# Single replacements in an antibody Fv against a HEPN domain protein

The target is a HEPN domain protein from Desulfurococcaceae, possibly one domain of it.

Target sequence: MSMEYVDLLRSRAKRYLESALNNLLSNRFDVAIVEAEIASQLALKALIAKIGFEPPRTHMVRQLFSFIIDNRLLPENMLNIIRNYVKKNREKLIILERARIVGQYGASDVDRDEAEIAVNTAREVLGVVEKLWEMVV

Starting Fv, with its heavy chain (HC) and light chain (LC) each numbered sequentially: VH: EVQLVESGGGLVQPGKSLKLSCEASGFTFSKSFMHWVRQAPGRGLESVAYISDDGYNKKYADAVKGRFTVSRDNAKNLLFLQMNILKSEDTAMYYCARSHRARLYWGQGTMVTVSS VL: DIQMTQSPSSLPASLGDRVTINCQASQDVGDFLNWYQQKPGKAPKLLIYYASSLEDGVPSRFSGSGSGRDSSFTISSLESEDIGSYYCQQSDSLLFTFGPGTKLEIK

Co-folded model of the target and the binder:
Amino acid sequence: MSMEYVDLLRSRAKRYLESALNNLLSNRFDVAIVEAEIASQLALKALIAKIGFEPPRTHMVRQLFSFIIDNRLLPENMLNIIRNYVKKNREKLIILERARIVGQYGASDVDRDEAEIAVNTAREVLGVVEKLWEMVV
Amino acid sequence: EVQLVESGGGLVQPGKSLKLSCEASGFTFSKSFMHWVRQAPGRGLESVAYISDDGYNKKYADAVKGRFTVSRDNAKNLLFLQMNILKSEDTAMYYCARSHRARLYWGQGTMVTVSS
Amino acid sequence: DIQMTQSPSSLPASLGDRVTINCQASQDVGDFLNWYQQKPGKAPKLLIYYASSLEDGVPSRFSGSGSGRDSSFTISSLESEDIGSYYCQQSDSLLFTFGPGTKLEIK
Repeated sequence: MSMEYVDLLRSRAKRYLESALNNLLSNRFDVAIVEAEIASQLALKALIAKIGFEPPRTHMVRQLFSFIIDNRLLPENMLNIIRNYVKKNREKLIILERARIVGQYGASDVDRDEAEIAVNTAREVLGVVEKLWEMVV
Repeated sequence: EVQLVESGGGLVQPGKSLKLSCEASGFTFSKSFMHWVRQAPGRGLESVAYISDDGYNKKYADAVKGRFTVSRDNAKNLLFLQMNILKSEDTAMYYCARSHRARLYWGQGTMVTVSS
Repeated sequence: DIQMTQSPSSLPASLGDRVTINCQASQDVGDFLNWYQQKPGKAPKLLIYYASSLEDGVPSRFSGSGSGRDSSFTISSLESEDIGSYYCQQSDSLLFTFGPGTKLEIK
């Protein structure tokens, strides 16, 4: 995977997060949570590609984290950043993973609290990716 | 080899502005996170600002928030620090630092003196 | 921000001495901790990264140890060229922060 494509995925992740924040502020909660999930997915896939591996297809955010951990794609100290984040934030990550389906196909409206959790969790995921991005070659 | 050359320091009066520059060479500037770190005379090191490789993320020390702005021009390999509303406590040597794998590599600094 | 402390603040020592500088972080930083030397009138220079890894070109008399909140830096046999100030720095979270420094002097 080319570094140009890796950079494109990263840039798209950031643009989706910006759009999610704007939609959250505009009370478009269903769109906001979909964009938050997409941002998180793209950020993690960009990181996996930067490390030099093919990102898994159609995987939830925790599965993308587990791919990095289980295949030992990073040095142990960097893997511990991911392990600690995932352990502390399991429930928020589950909400984020569901967000795309809930926002597109859910039978009920998305409320502000759910949208805030999803968008803020996406911001945190991009933060973890940004930290690791600086640390990897 | 990696080089960082700061410029733009000098003597300024309180309340005035100054813009520092840092010219980088010997590494891929557009892929490096960059920092400004200062050291008041006879004092320790204090981080001032950080900017990510693509310029998207920035952070500032509390003492300079709202007064200082970090920026970069990746096409020209330049890092900047715009310093507004300068105070006497901003008097320091200002270092440009490249971050590589969370390790800082330093320029030689440019001196800023804020005095009446 | 993660606050860093160092002890001692000043360390007079004799040539050939083993010297140790301690560093504490306000929270667990794992092994994301670096040590810098600053000789008088010069920019800081990286010596140790990831708590215990020696930067290329740095003499083997320098070493680091520790993790979490507590780390230490050691010079096994002090040489005259080691005069200067030493700073620990956490690299776990942005904005990076430094200890207040330790001034090493030959007595």

All structures and changes in binding described here come from computation, not measurement.

1. For HC S99Y, predicted binding to the target is much lower than for the starting design. HC Ser99, in CDR-H3, hydrogen-bonds to target Glu134, whereas the tyrosine candidate cannot be placed reliably on the target. The ring is probably too bulky for a site that suits a small hydroxyl group.

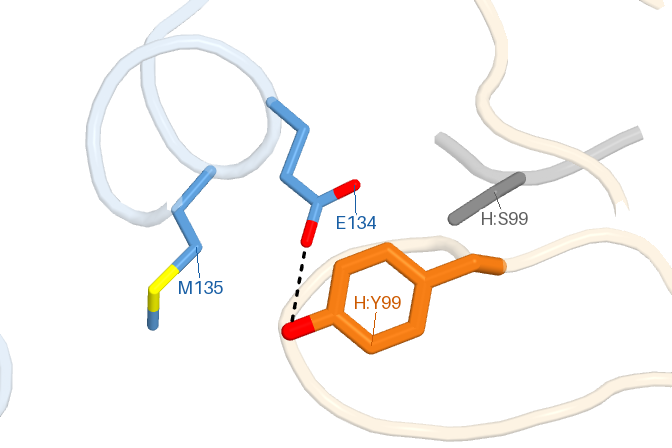
HC S99Y beside target Glu134 and Met135, with the old side chain gray, the new one orange and target residues blue. These views use one predicted model apiece and draw its polar contacts as dashes; the text goes by what most predictions agree on, which may be fewer bonds.

2. Predicted binding under HC Y56W is greatly improved. In CDR-H2, Tyr56 rests against target Lys14. Tryptophan keeps that contact, reaches target Leu17 and hydrogen-bonds to target Glu18, which suggests that its larger ring and NH donor suit this partly nonpolar, partly charged helix face. Elsewhere, HC Phe33 trades target Glu130 for Trp133 and Val137, HC His35 gains a hydrogen bond to target Glu134, and HC Ala102 loses its hold on target Glu134 and Met135. This candidate becomes the running best, and Y56W is carried forward.

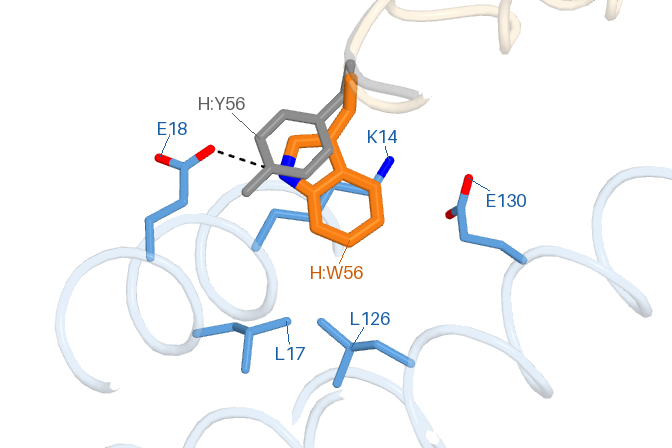
HC Y56W with target Lys14, Leu17, Glu18, Leu126 and Glu130.

3. HC A102S amounts to a large downgrade in predicted binding. In the running best, Ala102 of CDR-H3 only grazes target Glu134 and Met135, and with serine no dependable complex emerges. Such light contacts do not explain so large a loss.

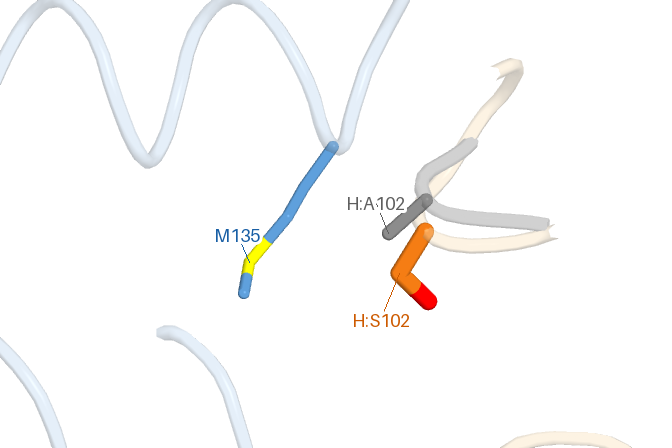
HC A102S, overlaid on the earlier design's pose, near target Met135.

4. For LC F32I, modelled binding is lower. Phe32 in CDR-L1 lies against target Asn77, Ile81 and Met135, and isoleucine retains only the latter two. Among other shifts, LC Tyr50 gains contact with target Met135 while HC Arg101 loses it. A broad ring appears to cover this patch better than a shorter, branched side chain.

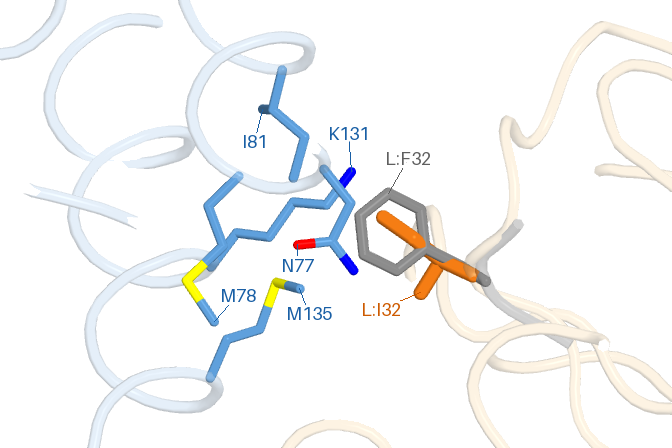
LC F32I with target Asn77, Met78, Ile81, Lys131 and Met135.

5. Computed binding under HC F33W is impaired. Phe33 in CDR-H1 contacts target Trp133, Glu134 and Val137, while tryptophan meets Glu130 and Glu134. The hydrogen bonds from HC His35 and HC Arg101 disappear, although HC Ala102 regains one. The larger ring seems to exchange nonpolar partners for a less suitable acidic surface.

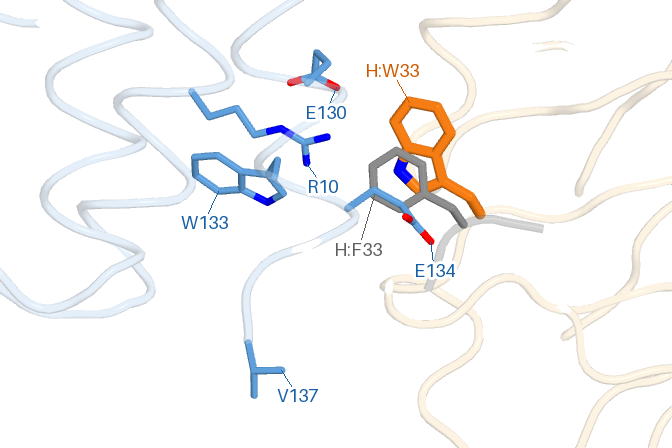
HC F33W with target Glu130, Trp133, Glu134 and Val137.

6. HC S52I represents a major downgrade in expected binding. Ser52 in CDR-H2 makes only marginal contact with target Glu130, and the isoleucine candidate has no well-defined binding mode. A larger, nonpolar group may fit poorly beside that carboxylate.

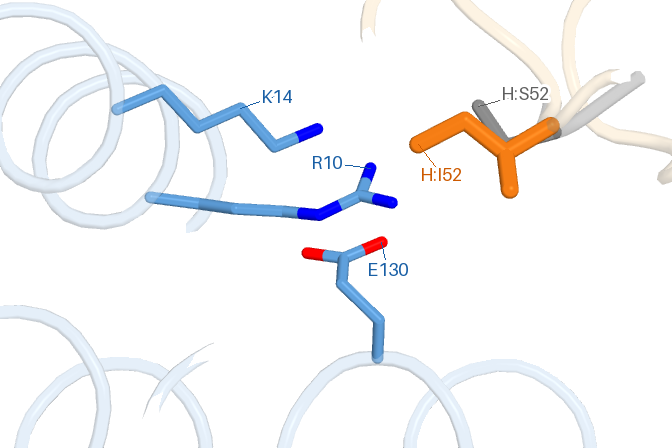
HC S52I with target Arg10, Lys14 and Glu130.

7. For HC R101N, predicted binding is far lower. Arg101 in CDR-H3 lies along target Met135, and its backbone hydrogen-bonds to that of target Val137. With asparagine, the placement of the Fv is uncertain. The short amide probably cannot replace the packing surface of arginine's long side chain.

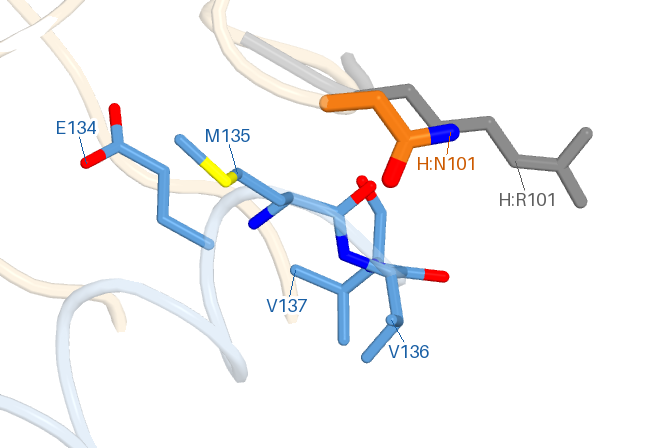
HC R101N, superimposed on the earlier design's pose, with target Glu134 through Val137.

8. Modelled binding under LC Y50H is severely impaired. Tyr50 in CDR-L2 brushes target Asn77, Met78 and Met135, and histidine brushes only Asn77. Further away, HC Phe33 slips from target Trp133 and Val137 to Glu130, and HC His35 loses its hydrogen bond, though HC Arg101 gains contacts. Despite its light touch, the tyrosine may help set the orientation of the Fv.

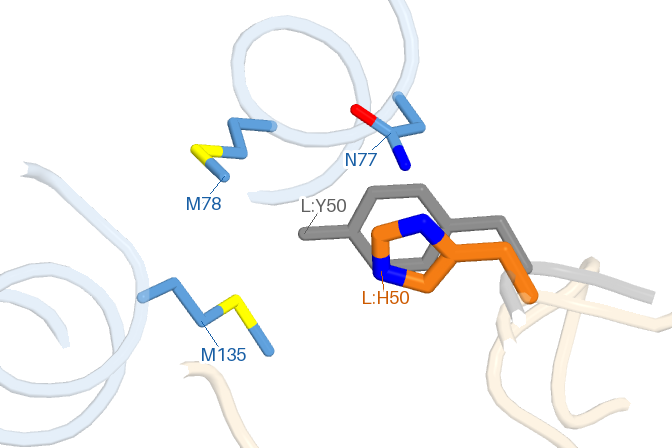
LC Y50H with target Asn77, Met78 and Met135.

9. HC D54E is a large downgrade in computed binding. Asp54 in CDR-H2 forms a salt bridge with target Lys14 while sitting near the like-charged target Glu130. Glutamate preserves the charge but yields no reliable complex. Its extra methylene may misalign the salt bridge or bring the two acids closer.

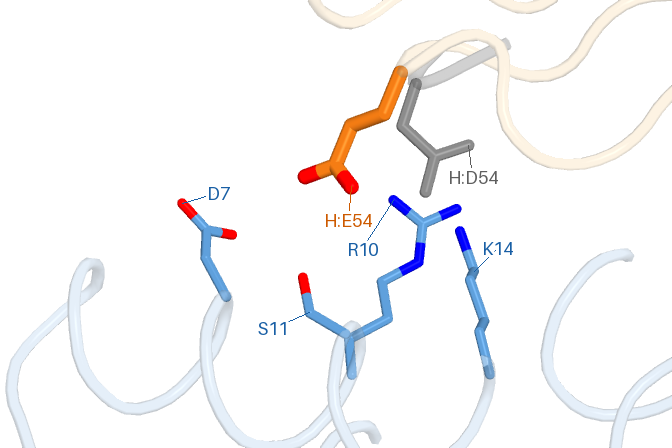
HC D54E with target Asp7, Arg10, Ser11 and Lys14.

10. For LC D92S, expected binding is much lower. Asp92 in CDR-L3 holds target Lys131 through both a salt bridge and a backbone hydrogen bond, and serine keeps only the latter. HC Phe33 and HC His35 also lose contacts. The missing charge pair is the likely cause of the drop.

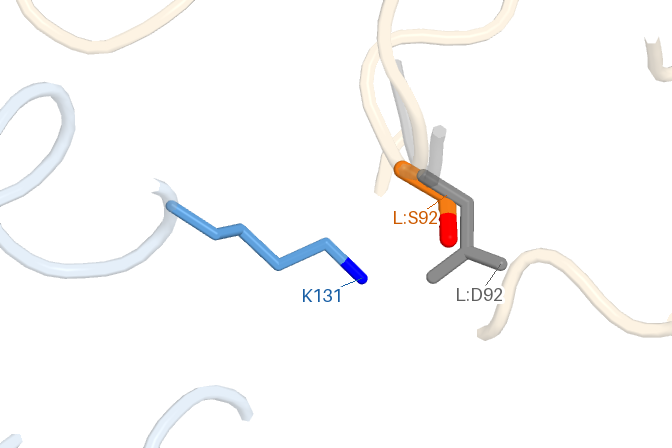
LC D92S beside target Lys131.

11. Predicted binding under HC S99V is impaired. Valine still touches target Glu134 but cannot make serine's hydrogen bond to it, and the bond from HC His35 is lost too. New contacts with target Glu130 from HC Phe33, Tyr50 and Asn57 apparently do not compensate. Together with the tyrosine replacement, this points to a preference for a small hydrogen-bond donor.

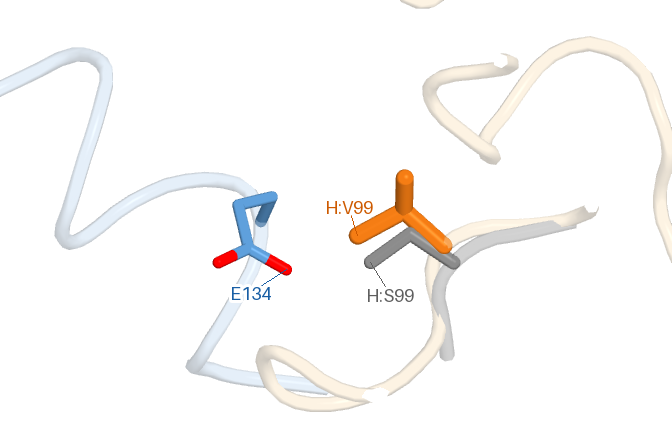
HC S99V beside target Glu134.

12. LC D31L amounts to a steep downgrade in modelled binding. Asp31 in CDR-L1 sits against target Asn77 and hydrogen-bonds to it, whereas the leucine candidate finds no convincing position. Leucine has a similar branched shape but no polar side-chain atoms, so it plausibly leaves the target amide without a partner.

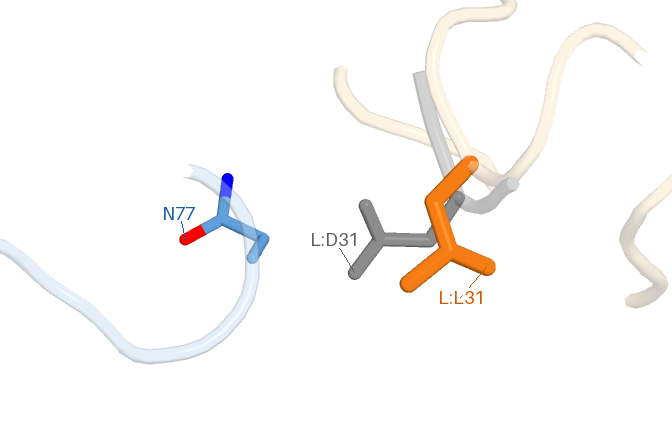
LC D31L beside target Asn77.

13. For HC R101G, computed binding is far lower. Glycine removes the side chain that covers target Met135, and the complex is again poorly defined. Both glycine and asparagine could in principle keep the backbone bond to target Val137, which implies that the arginine side chain itself matters. Glycine may also loosen the loop.

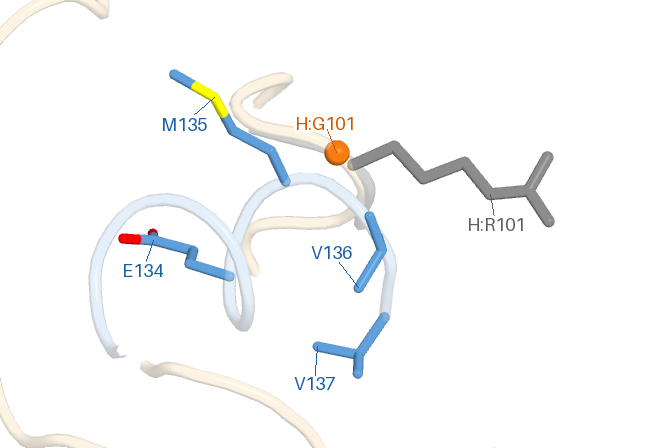
HC R101G, overlaid on the earlier design's pose, with target Glu134 through Val137.

14. Expected binding under LC D92K is strongly impaired. As with serine, the backbone hydrogen bond to target Lys131 survives and the salt bridge does not. Large losses with both a neutral and a positive residue suggest that this position depends on its negative charge.

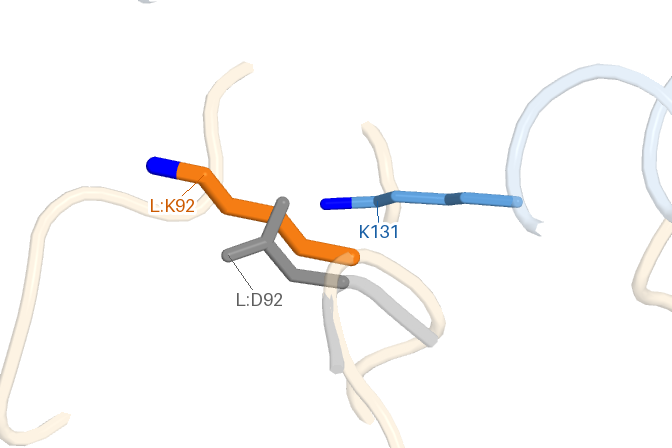
LC D92K beside target Lys131.

15. HC F33V represents a large downgrade in predicted binding. Phenylalanine spans target Trp133, Glu134 and Val137, while valine gives no trustworthy arrangement and is probably too short to bridge them. Since tryptophan also loses ground, though less, a single aromatic ring appears to be the best fit of the three.

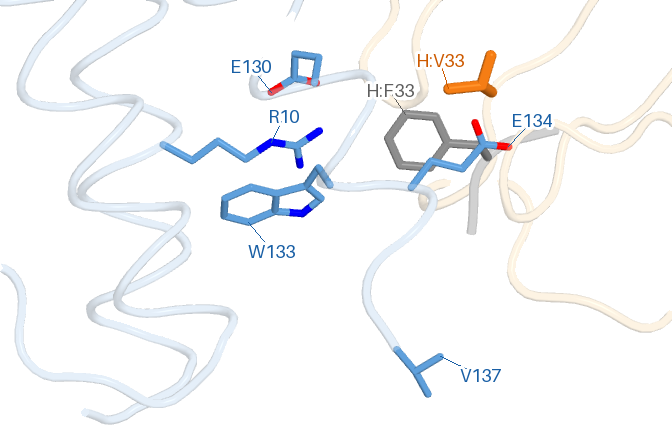
HC F33V with target Glu130, Trp133, Glu134 and Val137.

16. For LC G30S, predicted binding is higher. Neither glycine nor serine at this CDR-L1 position makes a lasting target contact, but HC Ala102 now forms a backbone-to-backbone hydrogen bond with target Glu134 and rests on target Met135. Serine may restrain its loop and so adjust how the Fv sits, although the contacts do not establish this. The candidate becomes the running best.

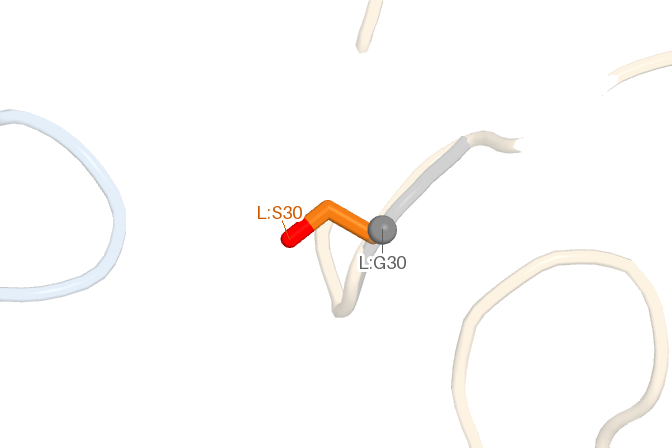
LC G30S, with no target residue near enough to be drawn.

The best design overall carries HC Y56W and LC G30S. It is predicted to bind far better than the starting design, and its interface is modelled with confidence.

Final sequence: VH: EVQLVESGGGLVQPGKSLKLSCEASGFTFSKSFMHWVRQAPGRGLESVAYISDDGWNKKYADAVKGRFTVSRDNAKNLLFLQMNILKSEDTAMYYCARSHRARLYWGQGTMVTVSS VL: DIQMTQSPSSLPASLGDRVTINCQASQDVSDFLNWYQQKPGKAPKLLIYYASSLEDGVPSRFSGSGSGRDSSFTISSLESEDIGSYYCQQSDSLLFTFGPGTKLEIK

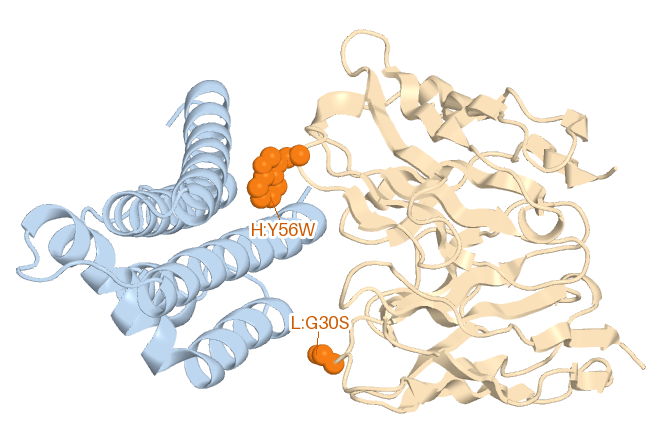
The whole final complex, with the target pale blue, the binder pale orange and the side chains of HC Y56W and LC G30S as orange spheres.

The predictions favor aromatic side chains matched in size to their patches: tryptophan at HC 56 for target Lys14, Leu17 and Glu18, phenylalanine at HC 33 for target Trp133, Glu134 and Val137, and phenylalanine at LC 32 for target Asn77, Ile81 and Met135. They also favor the long side chain of HC Arg101 over target Met135, and serine rather than glycine at LC 30, outside the contact surface.

Among polar positions, they favor aspartate at HC 54 for target Lys14, at LC 92 for target Lys131 and at LC 31 for target Asn77, along with a small hydroxyl at HC 99 for target Glu134. HC Lys31, His35 and Asp53 pair with target Asp7, Glu134 and Arg10, respectively, although no replacement tests them.

The predictions disfavor removing these charges or hydrogen bonds, lengthening HC Asp54, shortening HC Arg101 and resizing either phenylalanine. Light contact is no sign that a position is free to change, since the replacements tried at HC Ser52, HC Ala102 and LC Tyr50 all bring large predicted losses.